The target is a minor capsid protein, or possibly one domain of it. Its binding site spans strands, loops and a short helical segment, mixing hydrophobic side chains with exposed backbone.

Target sequence: MATNEVFRDSQWVSLPVPQTIKSGDPVRVGVLNAVAQTDAGVAGPPAVPGGVGNGTGYASVALTGAWRVTVVGALTVGQLVYIKTDNTLTATATGNKVFGAAIFAKGAGTGPATVRLIQTGNDTASA

The starting design is a helical minibinder of 90 residues: SRLRREARRVIRIIREVIKIGREGEGEPRTPWDMYQIALIMAAEAAEEFPEEFAEIVRRLRRYRRRARGMPVSVAERNLREIIRLLERLL

Predicted starting complex, target first:
Amino acid sequence: MATNEVFRDSQWVSLPVPQTIKSGDPVRVGVLNAVAQTDAGVAGPPAVPGGVGNGTGYASVALTGAWRVTVVGALTVGQLVYIKTDNTLTATATGNKVFGAAIFAKGAGTGPATVRLIQTGNDTASA
Amino acid sequence: SRLRREARRVIRIIREVIKIGREGEGEPRTPWDMYQIALIMAAEAAEEFPEEFAEIVRRLRRYRRRARGMPVSVAERNLREIIRLLERLL
Repeated sequence: MATNEVFRDSQWVSLPVPQTIKSGDPVRVGVLNAVAQTDAGVAGPPAVPGGVGNGTGYASVALTGAWRVTVVGALTVGQLVYIKTDNTLTATATGNKVFGAAIFAKGAGTGPATVRLIQTGNDTASA
Repeated sequence: SRLRREARRVIRIIREVIKIGREGEGEPRTPWDMYQIALIMAAEAAEEFPEEFAEIVRRLRRYRRRARGMPVSVAERNLREIIRLLERLL
């Protein structure tokens, strides 16, 4: 069996994102859940690219892996984490879309969590 | 079945990749990025279902290797062929 995992190749792709996106931010692009690896390119003057190969409104993003991101609410190990339309993350399911799952527990309040990305391909908000 | 659920997931994501590839403003998304997204998702499915996704992963790697200079319209056509192969798993 081959042991060549996709993670050994580049995992980052260029996707259109809001110009406000900064490196480390969660972002949803269509049905894709991502974590930005660069700042988004910003229109000028002067125009500021979003890293190599990213013009205005594009960033390099990760679609796999686990990332340290800010989440609102308490989490238990394995609990789903949801993304809101403003690209902030929450433990609250209703009205939000699946983004990933918590790897470690987190107490109440807003703060850092380690979240593994999940790609459902589904654009339906949770009930 | 879990196999069918994974095939549907990969199909939905590839359809989105095709849509995003058409709708970008500024610089167009490259065929390399389109294939890379599809390959990441198919390779995840192949971790659980290696035999069923082997041909799909192989084709996507070939397309990615040849993506330099490829028109987006050709990449879309190739990805639709991948969708047809995935539909055989349903």

All structures here, and all verdicts on binding, are computed rather than measured. Each variant is built on and compared with the current lead, the best design so far.

## Variant 1: R12E/D33E

Problem: Can I order R12E/D33E without worrying about losing binding?

Solution: No, predicted binding drops sharply. In the lead, R12 on helix 1 hydrogen-bonds to the backbone of target T120 and G121, and D33 on helix 2 to that of target S14. The variant cannot be placed reliably, and neither edit can be blamed alone.

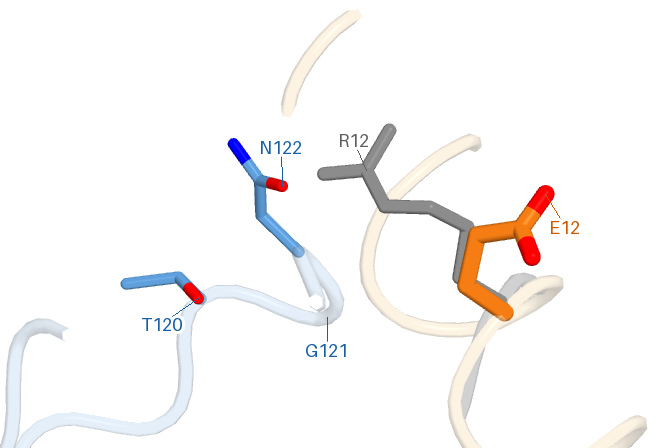
R12E near target T120, G121 and N122, with the old side chain gray, the new one orange and target residues blue. Here and below, any dashes link polar atoms that lie close in one sampled model; the text goes by what most predictions agree on, which may be fewer bonds.

## Variant 2: R9D/I13H

Problem: Does R9D/I13H bind better or worse than the current lead?

Solution: Far worse, by prediction. On helix 1, R9 hydrogen-bonds to target Q119's backbone, while I13 rests against target Q119 and G121. Reversing a charge and adding polarity may disrupt this patch, though no dependable pose shows how.

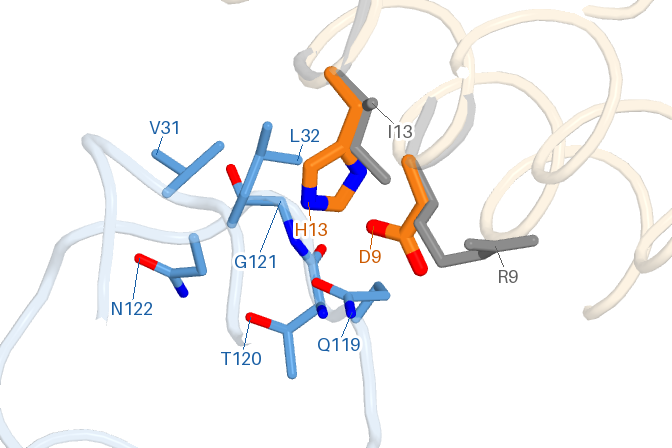
R9D/I13H overlaid on the earlier pose, near target Q119, T120 and G121.

## Variant 3: E16F/A43I

Problem: Is E16F/A43I a help, a hindrance or neither?

Solution: A large predicted hindrance. E16 on helix 1 lies against target G30 and V31, and A43 on helix 2 against target V6. Either larger replacement might crowd the interface, but the variant's placement is uncertain.

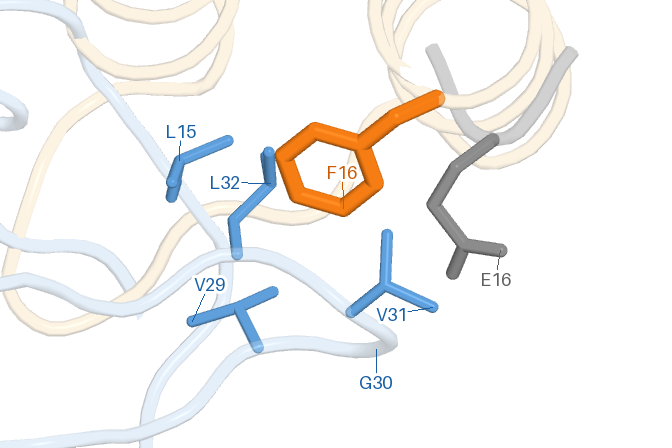
E16F overlaid on the earlier pose, near target G30 and V31.

## Variant 4: R9T

Problem: Is R9T expected to enhance or reduce affinity?

Solution: It is expected to reduce it. Binder R9 reaches target Q119's backbone and leans on target T120. Threonine is probably too short to do both, although no convincing complex emerges.

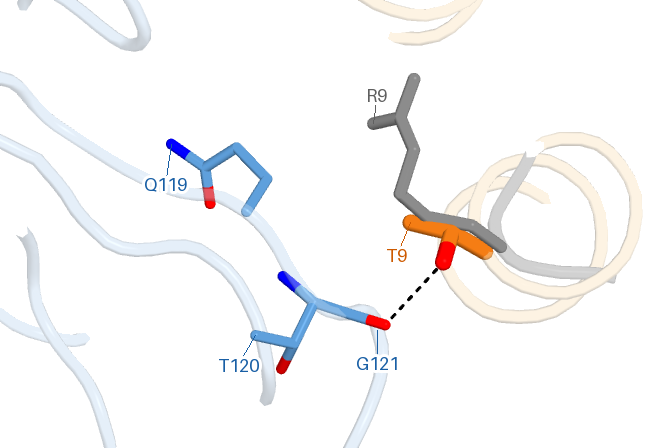
R9T beside target Q119, T120 and G121.

## Variant 5: I13W

Problem: Is I13W tolerated without loss of affinity?

Solution: No, predicted affinity falls steeply. Binder I13 fits against target Q119 and G121, where a bulky indole may lack room. The new contacts cannot be read reliably.

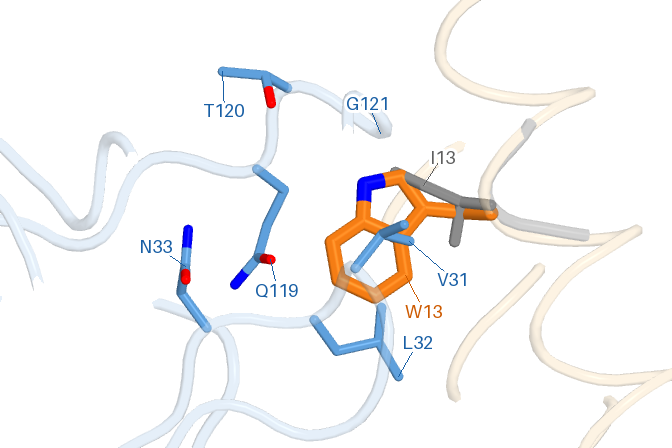
I13W overlaid on the earlier pose, near target L32, Q119 and G121.

## Variant 6: I37T

Problem: Would you expect I37T to destabilise the complex?

Solution: Yes, strong destabilisation is predicted. I37 on helix 2 nestles among target V13, L32 and L63. The variant has no trustworthy pose, but a smaller side chain bearing a hydroxyl plausibly suits this greasy cluster poorly.

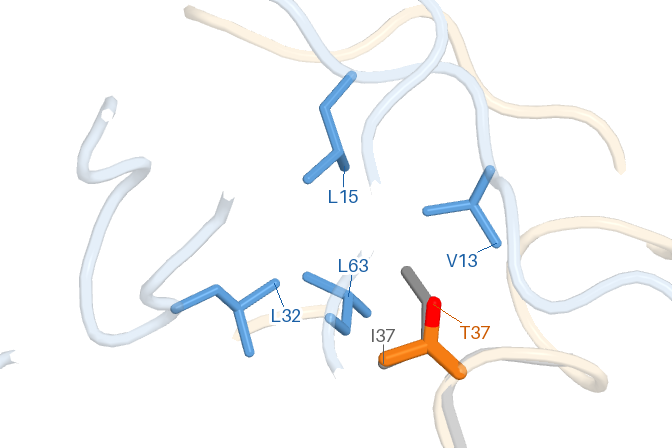
I37T overlaid on the earlier pose, among target V13, L15, L32 and L63.

## Variant 7: R64E

Problem: Can I order R64E without risking binding?

Solution: No, binding is expected to drop. R64 on helix 3 forms a salt bridge with target D9. Glutamate could turn that attraction into repulsion, though its position is unresolved.

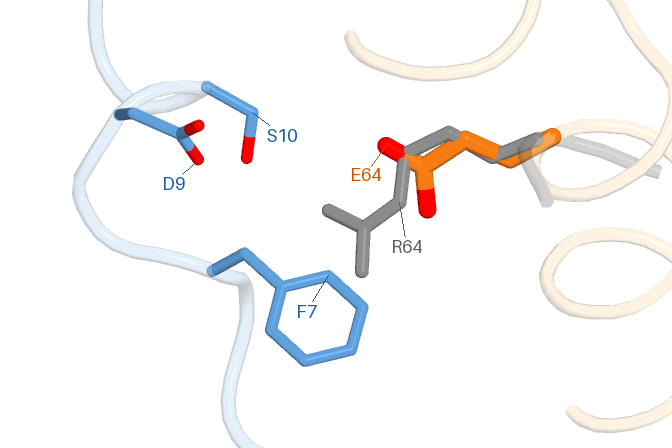
R64E beside target F7, D9 and S10.

## Variant 8: G24H

Problem: I'm considering G24H. Does it bind better or worse than the current lead?

Solution: Far better, by prediction. G24 on helix 1 only grazes target Y58. Histidine lies against target P16 and Y58 and hydrogen-bonds to the tyrosine, apparently filling space that glycine leaves empty. G24H is carried forward.

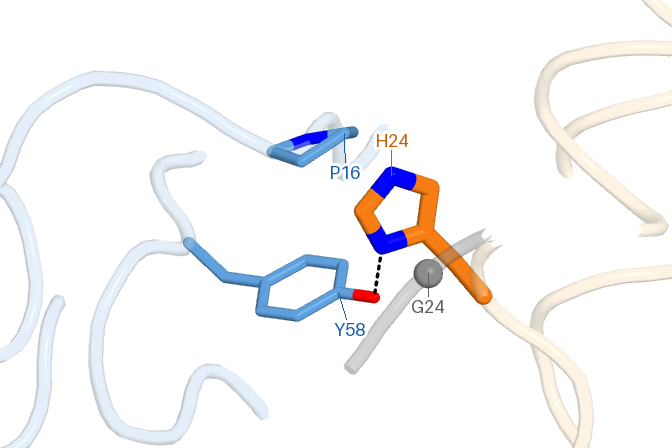
G24H beside target P16 and Y58.

## Variant 9: R9L

Problem: What's your verdict on R9L: help, hindrance or neither?

Solution: A major hindrance to modelled binding. Leucine's side chain cannot replace arginine's hydrogen bond to target Q119's backbone, and no reliable pose results. Hydrophobic bulk seems a poor substitute for a long, polar reach.

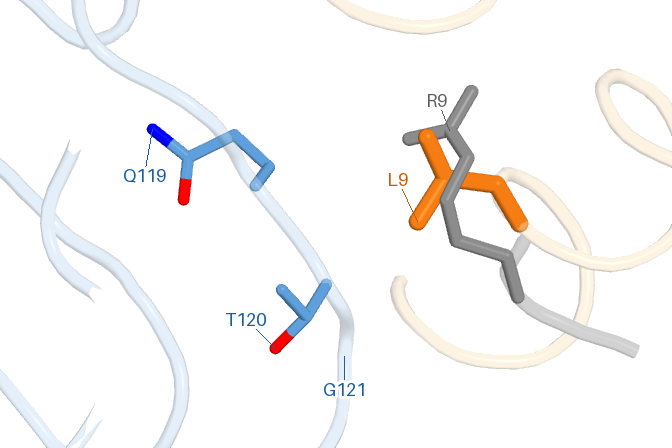
R9L beside target Q119, T120 and G121.

## Variant 10: R29F

Problem: Should R29F enhance or reduce affinity?

Solution: It is expected to enhance it greatly. In the binder's loop, R29 merely brushes the target, whereas phenylalanine settles against target L15. Binder E27 gains a hydrogen bond to target Y58, and binder P28 meets target N54 and Y58, although binder D33 loses its packing against target S14. The ring may help seat the whole loop. R29F joins the lead.

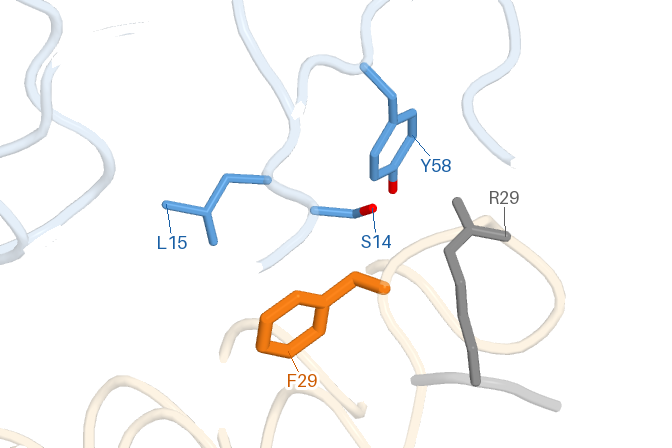
R29F near target S14, L15 and Y58, with the old binder overlaid on the new pose.

## Variant 11: E16A/I20L

Problem: Is E16A/I20L tolerated without loss of affinity?

Solution: Yes, and predicted affinity even improves. On helix 1, alanine gives up most of glutamate's contact with target G30 and V31, while position 20 shifts from target P16 to V29. Binder R9 loses packing against target Q119. Leucine may fit better, or shedding a charge beside nonpolar residues may help; the effects cannot be separated. Both edits are kept.

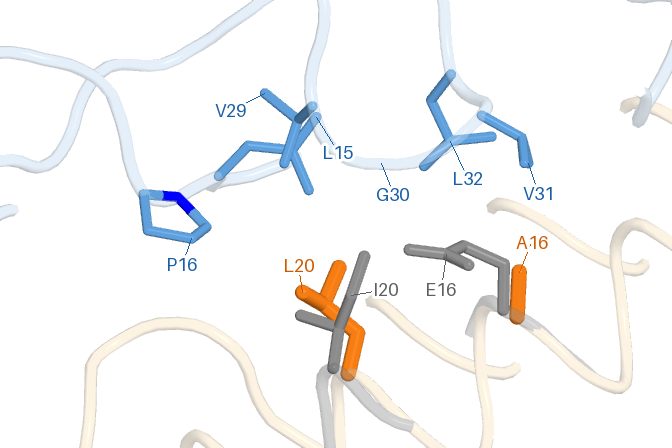
E16A/I20L near target P16, V29, G30 and V31.

## Variant 12: Q36H

Problem: Would you expect Q36H to destabilise the complex?

Solution: No, computed stability stays about the same. On helix 2, histidine loses glutamine's hydrogen bond to target S10's backbone but touches target Q11 and retains target V13. The trade appears even, and the lead keeps Q36.

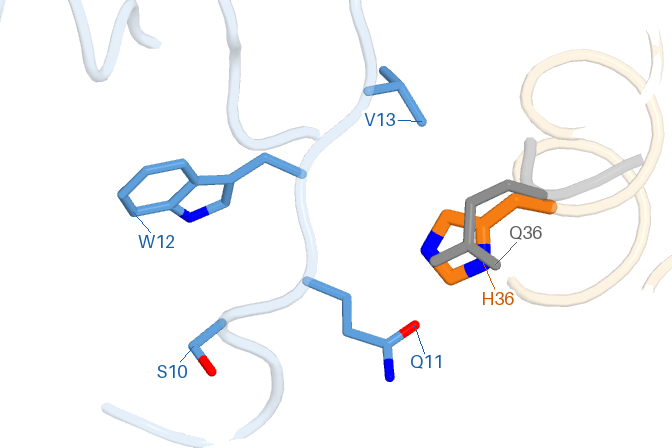
Q36H beside target S10, Q11, W12 and V13.

## Variant 13: L20N/D33E

Problem: Can I order L20N/D33E without fear of losing binding?

Solution: No, a large drop is predicted. Asparagine loses leucine's hydrophobic contact with target V29. Glutamate touches target L15, giving up aspartate's contact with target V13 and backbone hydrogen bond to target S14. Either loss could matter, and new contacts from binder F29 and Q36 apparently cannot compensate.

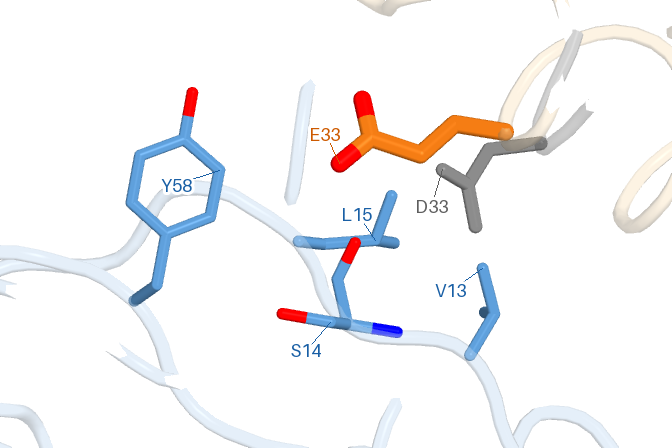
D33E near target V13, S14 and L15.

## Variant 14: H24R

Problem: Does H24R bind better or worse than the current lead?

Solution: Neither, predicted binding is about the same. Arginine keeps the contact with target P16 but loses the hydrogen bond to target Y58, while binder L20 shifts from target V29 to P16. Covering the proline may matter more than that bond. The lead keeps H24.

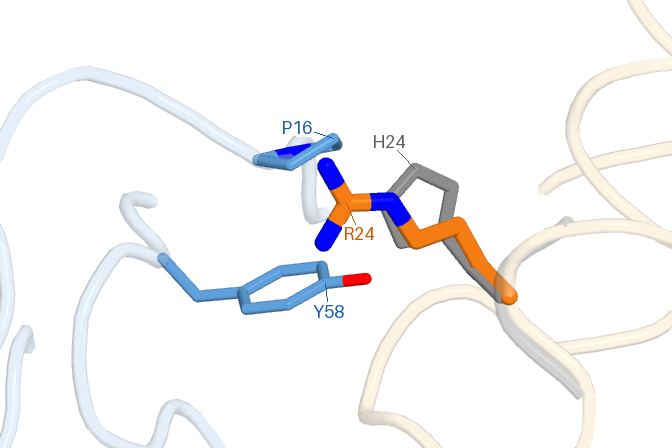
H24R beside target P16 and Y58.

## Variant 15: F29Y

Problem: Is F29Y a help, a hindrance or neither?

Solution: Neither, really, in the prediction. Both rings rest against target L15 and Y58, so the hydroxyl seems to add little. The lead keeps F29.

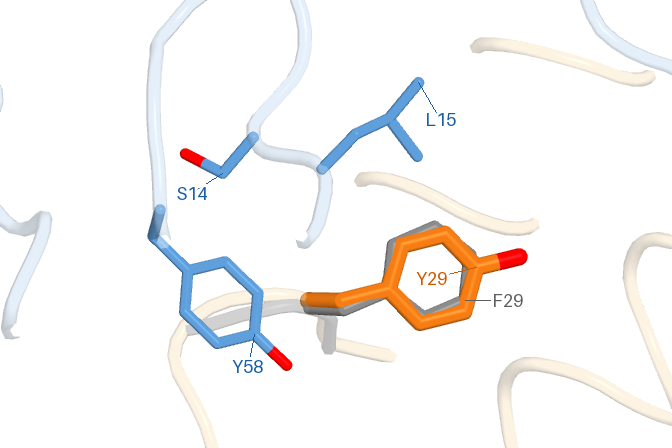
F29Y beside target S14, L15 and Y58.

## Variant 16: D33N/Q36N

Problem: Is D33N/Q36N expected to enhance or reduce affinity?

Solution: It is expected to reduce it. Binder N33 preserves the backbone hydrogen bond to target S14 but loses packing against target V13. The shorter binder N36 loses the bond to target S10 and only skims target V13. Looser packing on that valine may be the cost, but neither edit is tested alone.

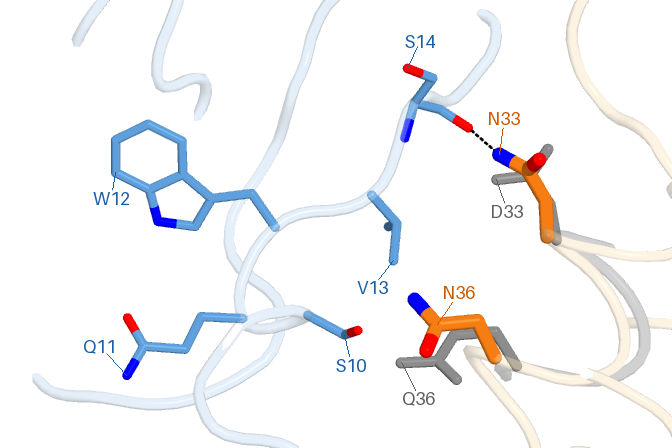
D33N/Q36N near target S10, V13 and S14.

## Variant 17: R9T/F29L

Problem: Is R9T/F29L tolerated without loss of affinity?

Solution: No, computed affinity falls sharply. Threonine still touches target T120 but loses the bond to target Q119, and leucine scarcely reaches target L15 and Y58. Binder H24 also loses its bond to target Y58. R9T is unfavorable alone in an earlier lead, while F29L's share is unknown.

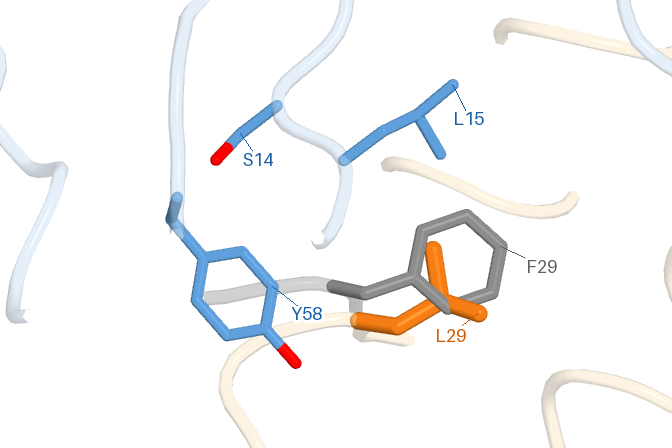
F29L beside target S14, L15 and Y58.

## Variant 18: F29R

Problem: Would you expect F29R to destabilise the complex?

Solution: Yes, predicted stability falls. Restoring arginine swaps ring packing against target L15 and Y58 for glancing contacts. Binder E27 loses its bond to target Y58, and binder P28 leaves target N54, again suggesting that the ring seats the loop.

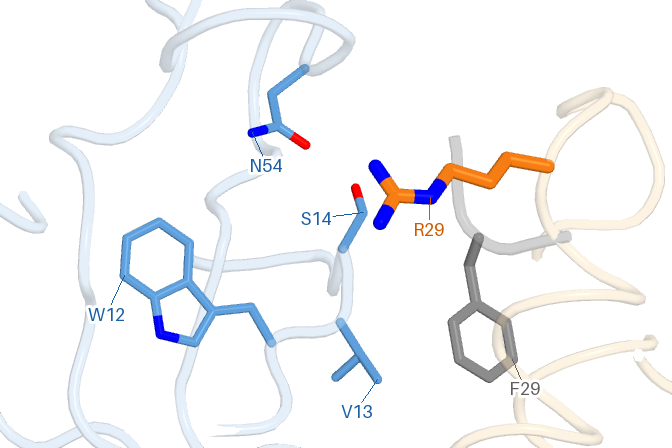
F29R near target W12, V13, S14 and N54, with the old binder overlaid on the new pose.

## Variant 19: D33L

Problem: Can I order D33L without worrying about binding?

Solution: No, predicted binding drops greatly. Leucine retains contact with target V13 but loses the hydrogen bond to target S14's backbone, and binder E27 lets go of target Y58. Exposed backbone here probably needs a polar partner.

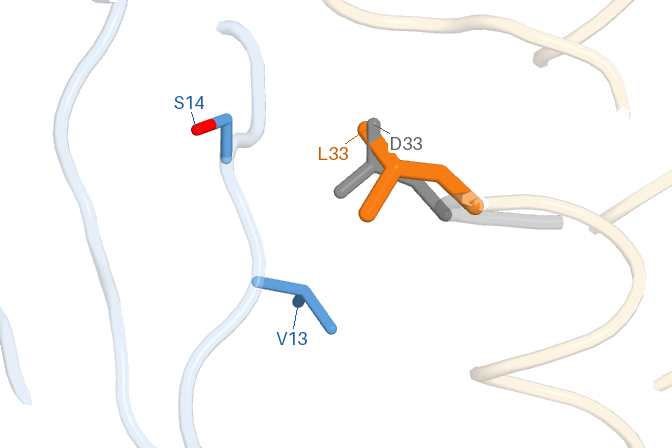
D33L beside target V13 and S14.

## What this target wants

The best design overall is variant 11, carrying E16A/I20L/G24H/R29F. It is predicted to bind far better than the start, with a confidently modelled interface.

Final sequence: SRLRREARRVIRIIRAVIKLGREHEGEPFTPWDMYQIALIMAAEAAEEFPEEFAEIVRRLRRYRRRARGMPVSVAERNLREIIRLLERLL

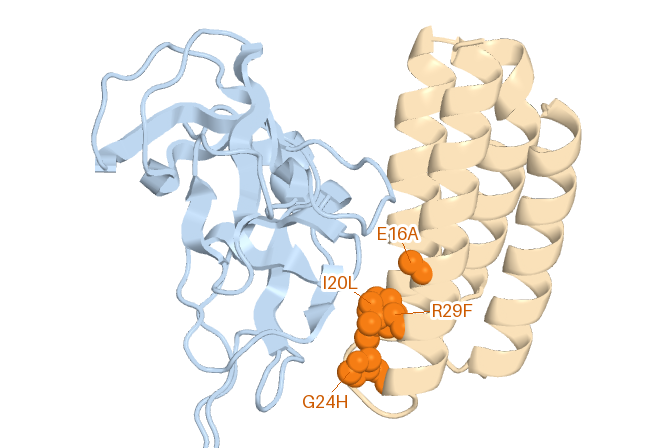
The whole final complex, with the target pale blue, the binder pale orange and the side chains of E16A/I20L/G24H/R29F as orange spheres.

The predictions favor polar side chains that reach the target's backbone: binder R9 and R12 along the target's Q119 to G121 loop, and the short D33 at target S14. Single edits support R9 and D33, while R12 is changed only in a pair. Binder position 36 accepts glutamine or histidine.

For packing, they favor isoleucine at binder positions 13 and 37, histidine or arginine at 24 against target P16, and phenylalanine or tyrosine at 29 against target L15 and Y58. Binder A16 and L20 are favored together.

In the binder, they argue against shortening R9, putting tryptophan at 13 or threonine at 37, replacing the ring at 29 with arginine, or placing leucine at 33. Glutamate at 64, which faces target D9 in the starting design, is also disfavored.